# Changing a minibinder against a RidA family protein

The target is a bacterial RidA family protein.

Target sequence: MPPSLGDSSASAYSHGVRVGDMLFLAGHTGTAENEPTNFDTQARRAFAQLEAVLKTAGGSLNDIVTMTVFITDVRLGPEFLKIRKEILGRDFPASALIGVSRLMPVDGLLEIQAIAVLPCRDTATR

Starting binder: MSIYFEDGKFVVDAPDGAFVMSPEQARSFLRGMAILIEQNPDKVSDEAVEVYRELAREFNVNV

Computed backbone of the complex, before any changes:
Amino acid sequence: MPPSLGDSSASAYSHGVRVGDMLFLAGHTGTAENEPTNFDTQARRAFAQLEAVLKTAGGSLNDIVTMTVFITDVRLGPEFLKIRKEILGRDFPASALIGVSRLMPVDGLLEIQAIAVLPCRDTATR
Amino acid sequence: MSIYFEDGKFVVDAPDGAFVMSPEQARSFLRGMAILIEQNPDKVSDEAVEVYRELAREFNVNV
């Protein structure tokens, strides 16, 4: 599996693409090697992965304007919404929850793709 | 930068890479940007608005 940051040789699709002050975040599954399949753990790790990429770009989860969630069992949608609200501290109506047959890796239960608008012209902390 | 529809997906082709969106991903993005532009226009650059407009056009033609 390619590294999650700075790996341009593996795929432009697996990191993010920056367009001006926008950051298009590639999908994150939150899976890990040698772990039992668990939806809560994968969901929380997927958000931690998104946050890590955002922080590298000078942003935070608060800068996300939309997300798309691919989920292998749509009956887990309510659980996802609960976890997301806990992490973000708010509802997030500009999102889509999409049922899929499977993900890569195959034990992935969800994948989160997001788009953020980073603070523009803000250089105050550097 | 260019935005086009190819093989059932939307492509945002930028100098440092390309980002691919399904129709549902594009719909969610358009909804999120519309909300942001409406509620917090000072957070949105002219370039971001242009990305929104270009993707909206491609979406309406292909979806």

All structures and binding outcomes here are computed predictions, not measurements.

## Mutant 1

Q: Binder Gln25 contacts target Thr68 and hydrogen-bonds to Gln113, Arg31 grazes target Pro93 and Ala94, and Val51 rests on target Met22. After Q25Y+R31S+V51I, how well does this binder bind?

A: Less well, the model predicts, so the start remains the working design. No reliable pose emerges. Tyrosine may be too bulky for glutamine's place, though any of the changes could be responsible.

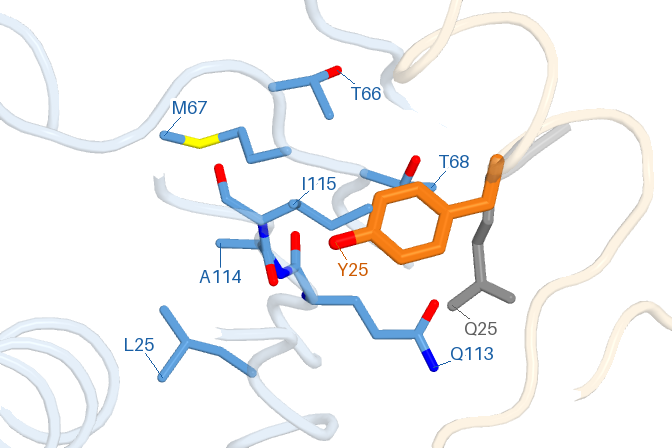
Q25Y near target Thr68 and Gln113, with the old side chain gray, the new one orange and target residues blue. Each close-up shows one of several predicted models, with close polar atoms joined by dashes; the text goes by what most predictions agree on, which may be fewer bonds.

## Mutant 2

Q: Binder Ala14 brushes target Val17, Arg18 and Val19, while Ala18 brushes target Ala12 and Val17. How is binding affected by A14W+A18I?

A: Negatively, by prediction, and both changes are dropped. The binder cannot be placed with confidence, perhaps because its strands lack room for the added bulk.

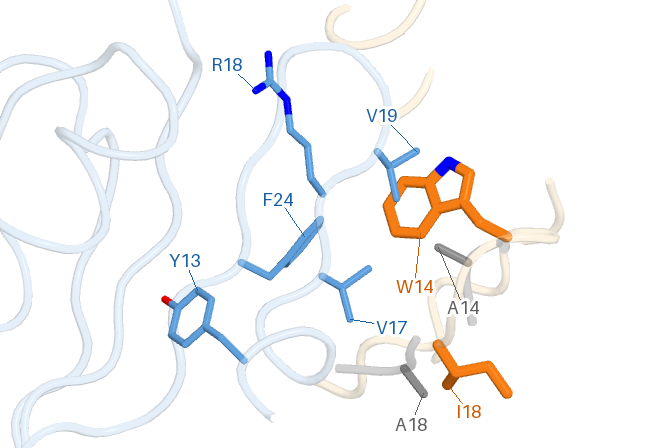
A14W+A18I near target Val17, Arg18 and Val19.

## Mutant 3

Q: Binder Lys9 has no steady partner, Phe19 lies against target Val17, Phe24 and Gln113, and Phe29 against target Met22, Thr66 and Ile115. What does K9F+F19L+F29T mean for target engagement?

A: Stronger engagement is predicted, and this becomes the working design. The pose shifts: Phe9 meets target Met1 and Pro2, Leu19 meets target Val17 and Ala26, and Thr29 touches target Phe24 and hydrogen-bonds to Gln113. Some packing is lost elsewhere, but binder Ala18 gains backbone hydrogen bonds with target Ser14. Removing two large rings may let the binder settle differently.

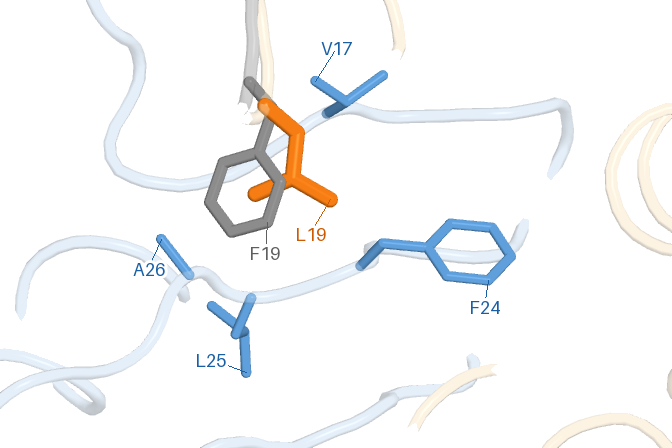
F19L near target Val17, Phe24 and Ala26, with the old binder laid onto the new pose.

## Mutant 4

Q: Binder Phe9 covers target Met1 and Pro2, Ala18 bonds to target Ser14, and Lys43 leans on target Val117. After F9V+A18S+K43Y, how well does the binder bind?

A: Less well in the model, so the working design stands. Val9 finds no steady partner, Ser18 loses the backbone bonds, and Tyr43 only skims target Val117. Several losses probably add together.

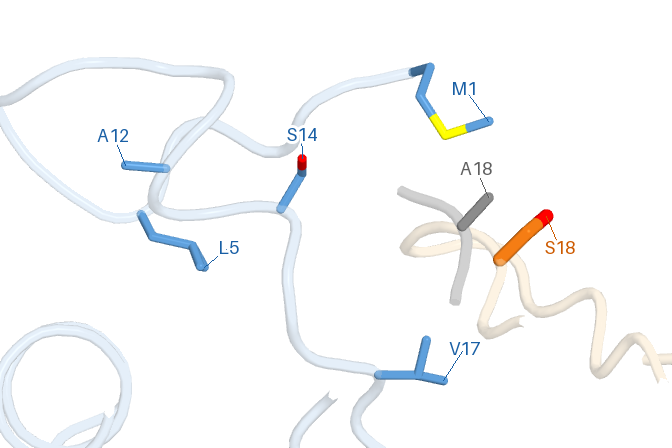
A18S near target Ser14 and Val17.

## Mutant 5

Q: Binder Glu6 contacts target Pro2 and Pro3 and hydrogen-bonds to Ser4, while Ala48 sits on target Met22. How does E6P+A48L affect binding?

A: Very negatively, the model says, and the mutant is discarded with no dependable pose. Proline lacks a backbone NH and may disrupt the strand, while leucine may crowd target Met22.

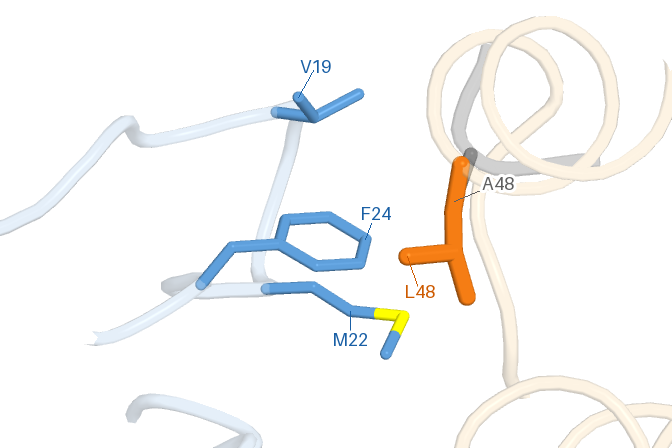
A48L near target Val19, Met22 and Phe24, laid onto the earlier design's pose.

## Mutant 6

Q: Binder Val11 contacts target Pro2 and Leu5, Glu24 just reaches target Phe70, and Asp46 has no steady partner. What follows for engagement from V11I+E24L+D46P?

A: About the same engagement is predicted, and the working design stays. Leu24 now packs against target Phe70, Ile11 only grazes target Leu5, and Pro46 remains unengaged. A hydrophobic gain may offset a hydrophobic loss.

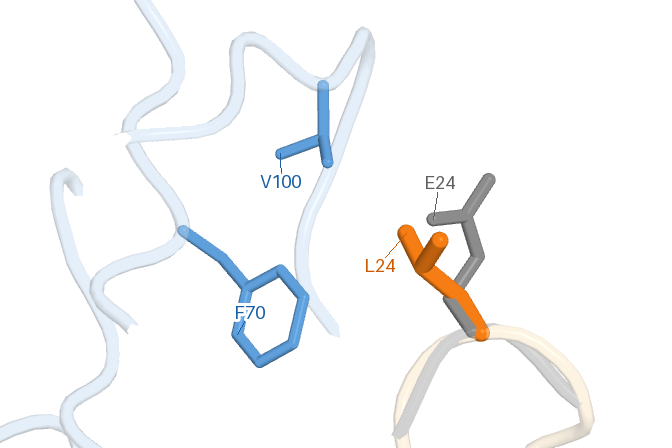
E24L near target Phe70 and Val100.

## Mutant 7

Q: Binder Tyr4 hydrogen-bonds to target Ser4, Ser28 does so to target Thr68, and Ser45 skims target Val19 and Gly20. After Y4V+S28N+S45Y, how well does the binder bind?

A: Far less well, by prediction, and nothing is kept. Without a trustworthy pose the cause is uncertain, but valine cannot replace tyrosine's hydroxyl, and asparagine may be too large beside target Thr68.

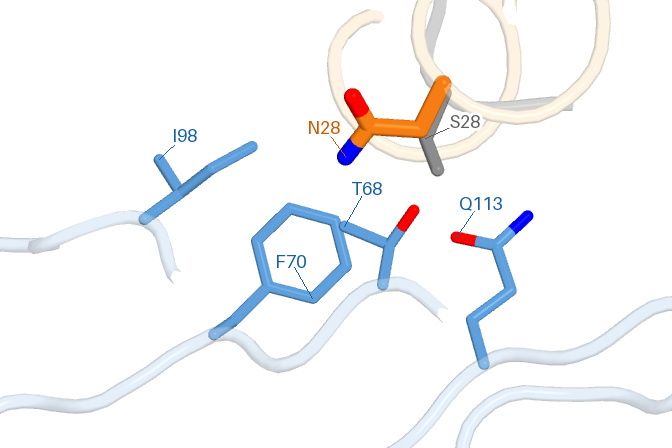
S28N near target Thr68, Phe70 and Gln113, laid onto the earlier design's pose.

## Mutant 8

Q: Binder Asp7 rests on target Pro3, and the backbone of Ala18 pairs with target Ser14. How is binding affected by D7L+A18Y?

A: Negatively in the model, so neither change stays. Leu7 has no steady contact. Tyr18 reaches target Pro3 but gives up Ser14, and binder Phe9 leaves target Pro2. The new ring contact apparently fails to repay these losses.

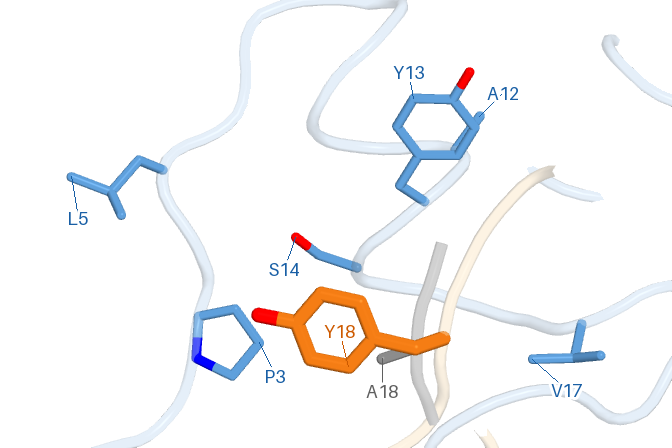
A18Y near target Pro3, Tyr13 and Ser14.

## Mutant 9

Q: Binder Val11 lies against target Pro2 and Leu5, and Ala18 bonds to target Ser14. What is the consequence of V11K+A18F for engagement?

A: Essentially none is predicted, and the working design stands. Phe18 keeps the backbone bonds and adds packing with target Ala12 and Tyr13, while binder Asp16 engages target Arg18. However, Lys11 disengages and Phe9 loses target Pro2, which may cancel the gains.

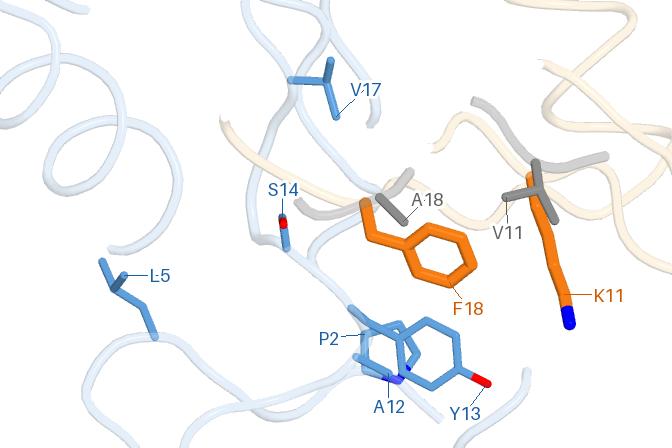
V11K+A18F near target Pro2, Leu5, Ala12 and Tyr13.

## Mutant 10

Q: Binder Tyr4, Phe9 and Val11 together hold the target's N-terminal Met1, Pro2, Ser4 and Leu5. After Y4V+F9M+V11L, how well does the binder bind?

A: Far less well, the model predicts, and the mutant is dropped. No convincing pose forms. Y4V also appears in mutant 7, making it a suspect, although neither mutant isolates it.

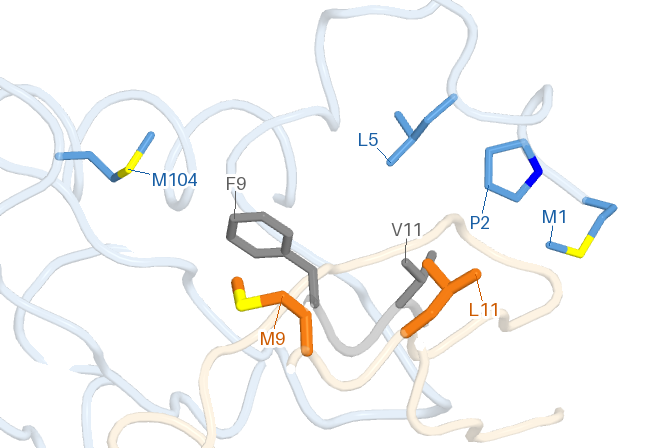
F9M+V11L near target Met1, Pro2 and Leu5.

## Mutant 11

Q: Binder Gly32 scarcely reaches target Thr66 and Ile115, and Ala48 sits on target Met22. How does G32M+A48G affect binding?

A: Positively, by prediction, giving a new working design. Met32 spreads across target Thr66, Met67, Gln113 and Ile115, while Gly48 only brushes target Met22. Methionine's flexible, nonpolar chain plausibly fills space that glycine leaves empty, and it suits a helix better, though it is not tested alone.

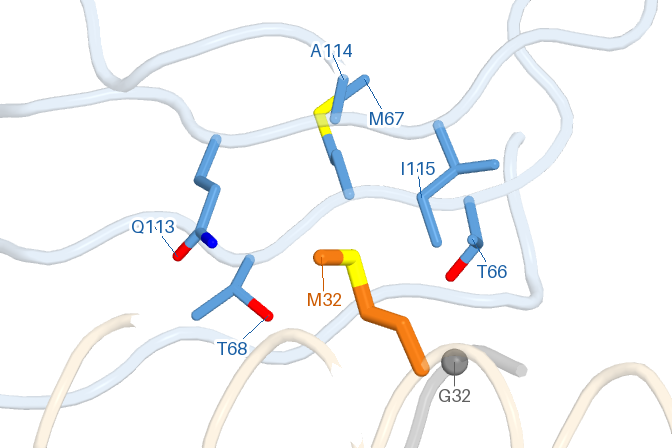
G32M near target Thr66, Met67, Gln113 and Ile115.

## Mutant 12

Q: Binder Asp7 contacts target Pro3, and Leu19 nestles among target Val17, Phe24 and Ala26. What does D7L+L19T mean for engagement?

A: Much weaker engagement is predicted, so both changes go. Leu7 makes only glancing contacts. Thr19 touches target Gly16 and Val17 but loses Phe24 and Ala26, and binder Leu36 loses packing too. Threonine is probably too short and polar for this hydrophobic patch.

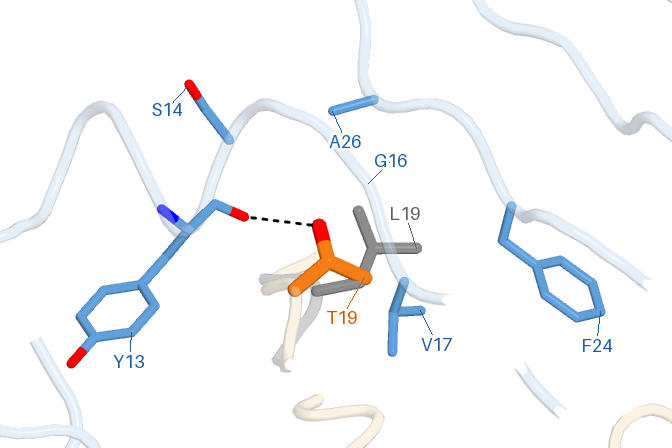
L19T near target Gly16, Val17, Phe24 and Ala26.

## Mutant 13

Q: Binder Ala18 now only grazes target Tyr13 and Val17, while Leu19 holds target Val17, Phe24 and Ala26. After A18P+L19F, how well does the binder bind?

A: Less well in the model, and the working design stays. Phe19 keeps leucine's partners and adds target Gly16 and Leu25, while Pro18 skims target Tyr13 and Ser14. The contacts do not explain the decline, though proline may strain the strand.

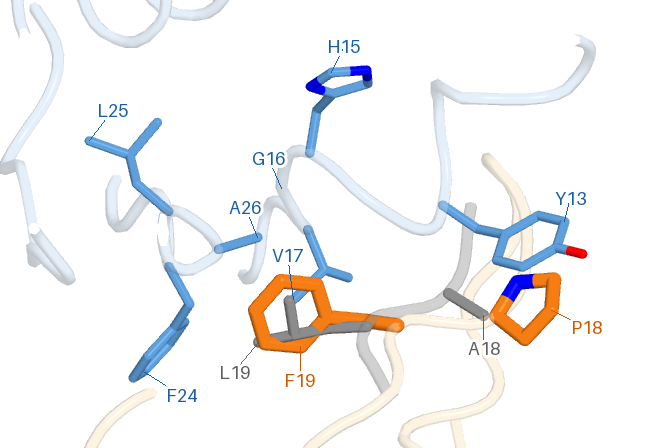
A18P+L19F near target Tyr13, Val17, Phe24 and Leu25.

## Mutant 14

Q: Binder Met21 lightly touches target Gln113, and Glu24 lightly touches target Phe70. How is binding affected by M21L+E24R?

A: Positively, the model predicts, and both changes join the working design. Leu21 remains marginal, whereas Arg24 lies against target Phe70 and Val100. Arginine seems the likelier contributor, since its long chain can cover a nonpolar surface while its charged tip stays exposed.

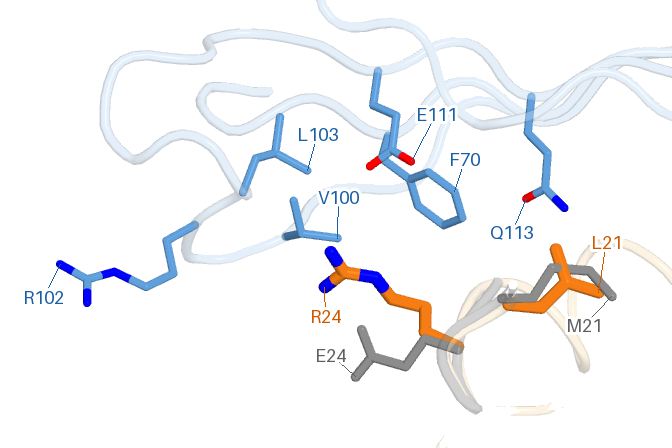
M21L+E24R near target Phe70, Val100, Arg102 and Gln113.

## Mutant 15

Q: Binder Glu6 engages target Pro2, Pro3 and Ser4, Ala14 skims target Val17 through Val19, and Leu36 rests on target Val65 and Thr66. What follows for engagement from E6R+A14L+L36K?

A: Far weaker engagement is predicted, and the mutant is set aside. The model finds no reliable placement. Reversing a charge, enlarging a strand residue or bringing lysine against target Val65 could each contribute.

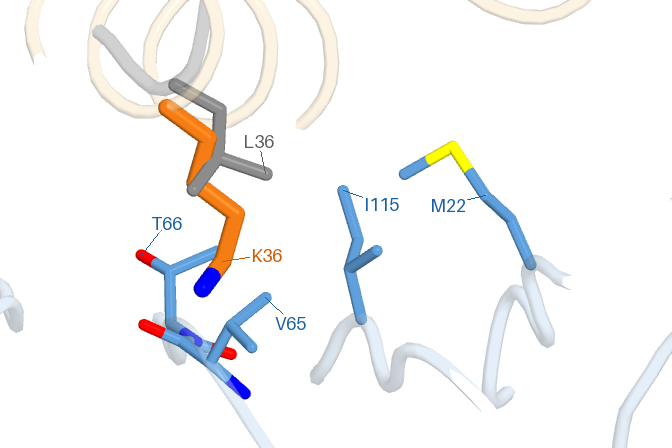
L36K near target Val65, Thr66 and Ile115, laid onto the earlier design's pose.

## Mutant 16

Q: Binder Gln25 hydrogen-bonds to target Glu111 and, through its backbone, to Gln113. Binder Ser28 bonds to target Thr68 and Gln113. After Q25E+S28A, how well does the binder bind?

A: Better, by prediction, and both changes are kept. Glu25 retains target Gln113 but sits near the like charge of Glu111. Ala28 still fits against target Thr68, without serine's hydrogen bonds. These contacts do not explain the gain, although alanine's preference for helices may help.

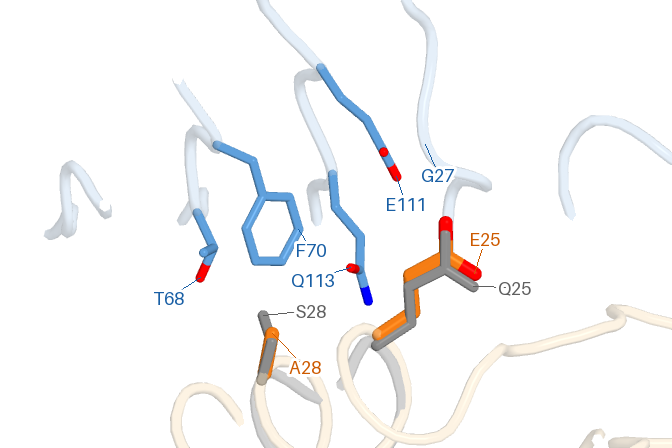
Q25E+S28A near target Thr68, Glu111 and Gln113.

## What this target wants

Mutant 16 is the best design overall, predicted to bind far better than the start, with a confidently modelled interface. It carries K9F+F19L+M21L+E24R+Q25E+S28A+F29T+G32M+A48G.

Final binder: MSIYFEDGFFVVDAPDGALVLSPREARATLRMMAILIEQNPDKVSDEGVEVYRELAREFNVNV

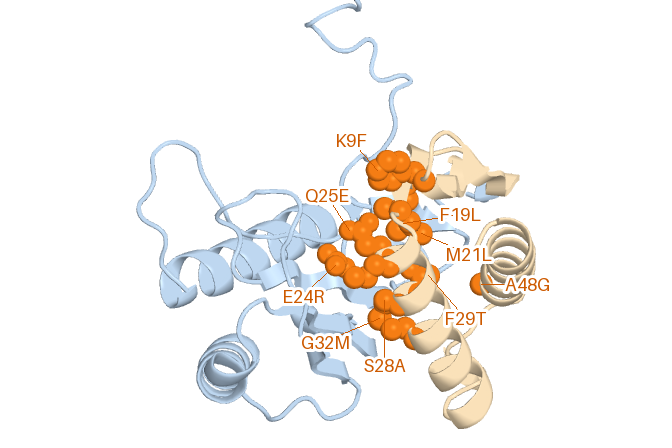
The final complex, with the target pale blue, the binder pale orange and side chains that differ from the start as orange spheres.

Because the changes come in groups, preferences at single positions are inferences. The predictions favor a medium-sized hydrophobic residue, leucine, at binder position 19, against target Val17, Phe24 and Ala26.

The binder's first helix carries much of the remaining interface. Here the predictions favor a long Arg24, which covers target Phe70 and Val100 and hydrogen-bonds to the backbone of Arg102. They favor a small Ala28 against target Thr68, and hydrogen bonds to target Gln113 from a compact Thr29 and the backbone of position 25. Further along, nonpolar Met32, Met33 and Leu36 cover the target surface around Met22, Val65, Thr66 and Ile115.

The predictions disfavor mutants with threonine at binder position 19, lysine at 36, extra bulk at 14, 25, 28 or 48, proline at strand positions 6 or 18, or valine in place of Tyr4. Extra contacts alone do not ensure better predicted binding.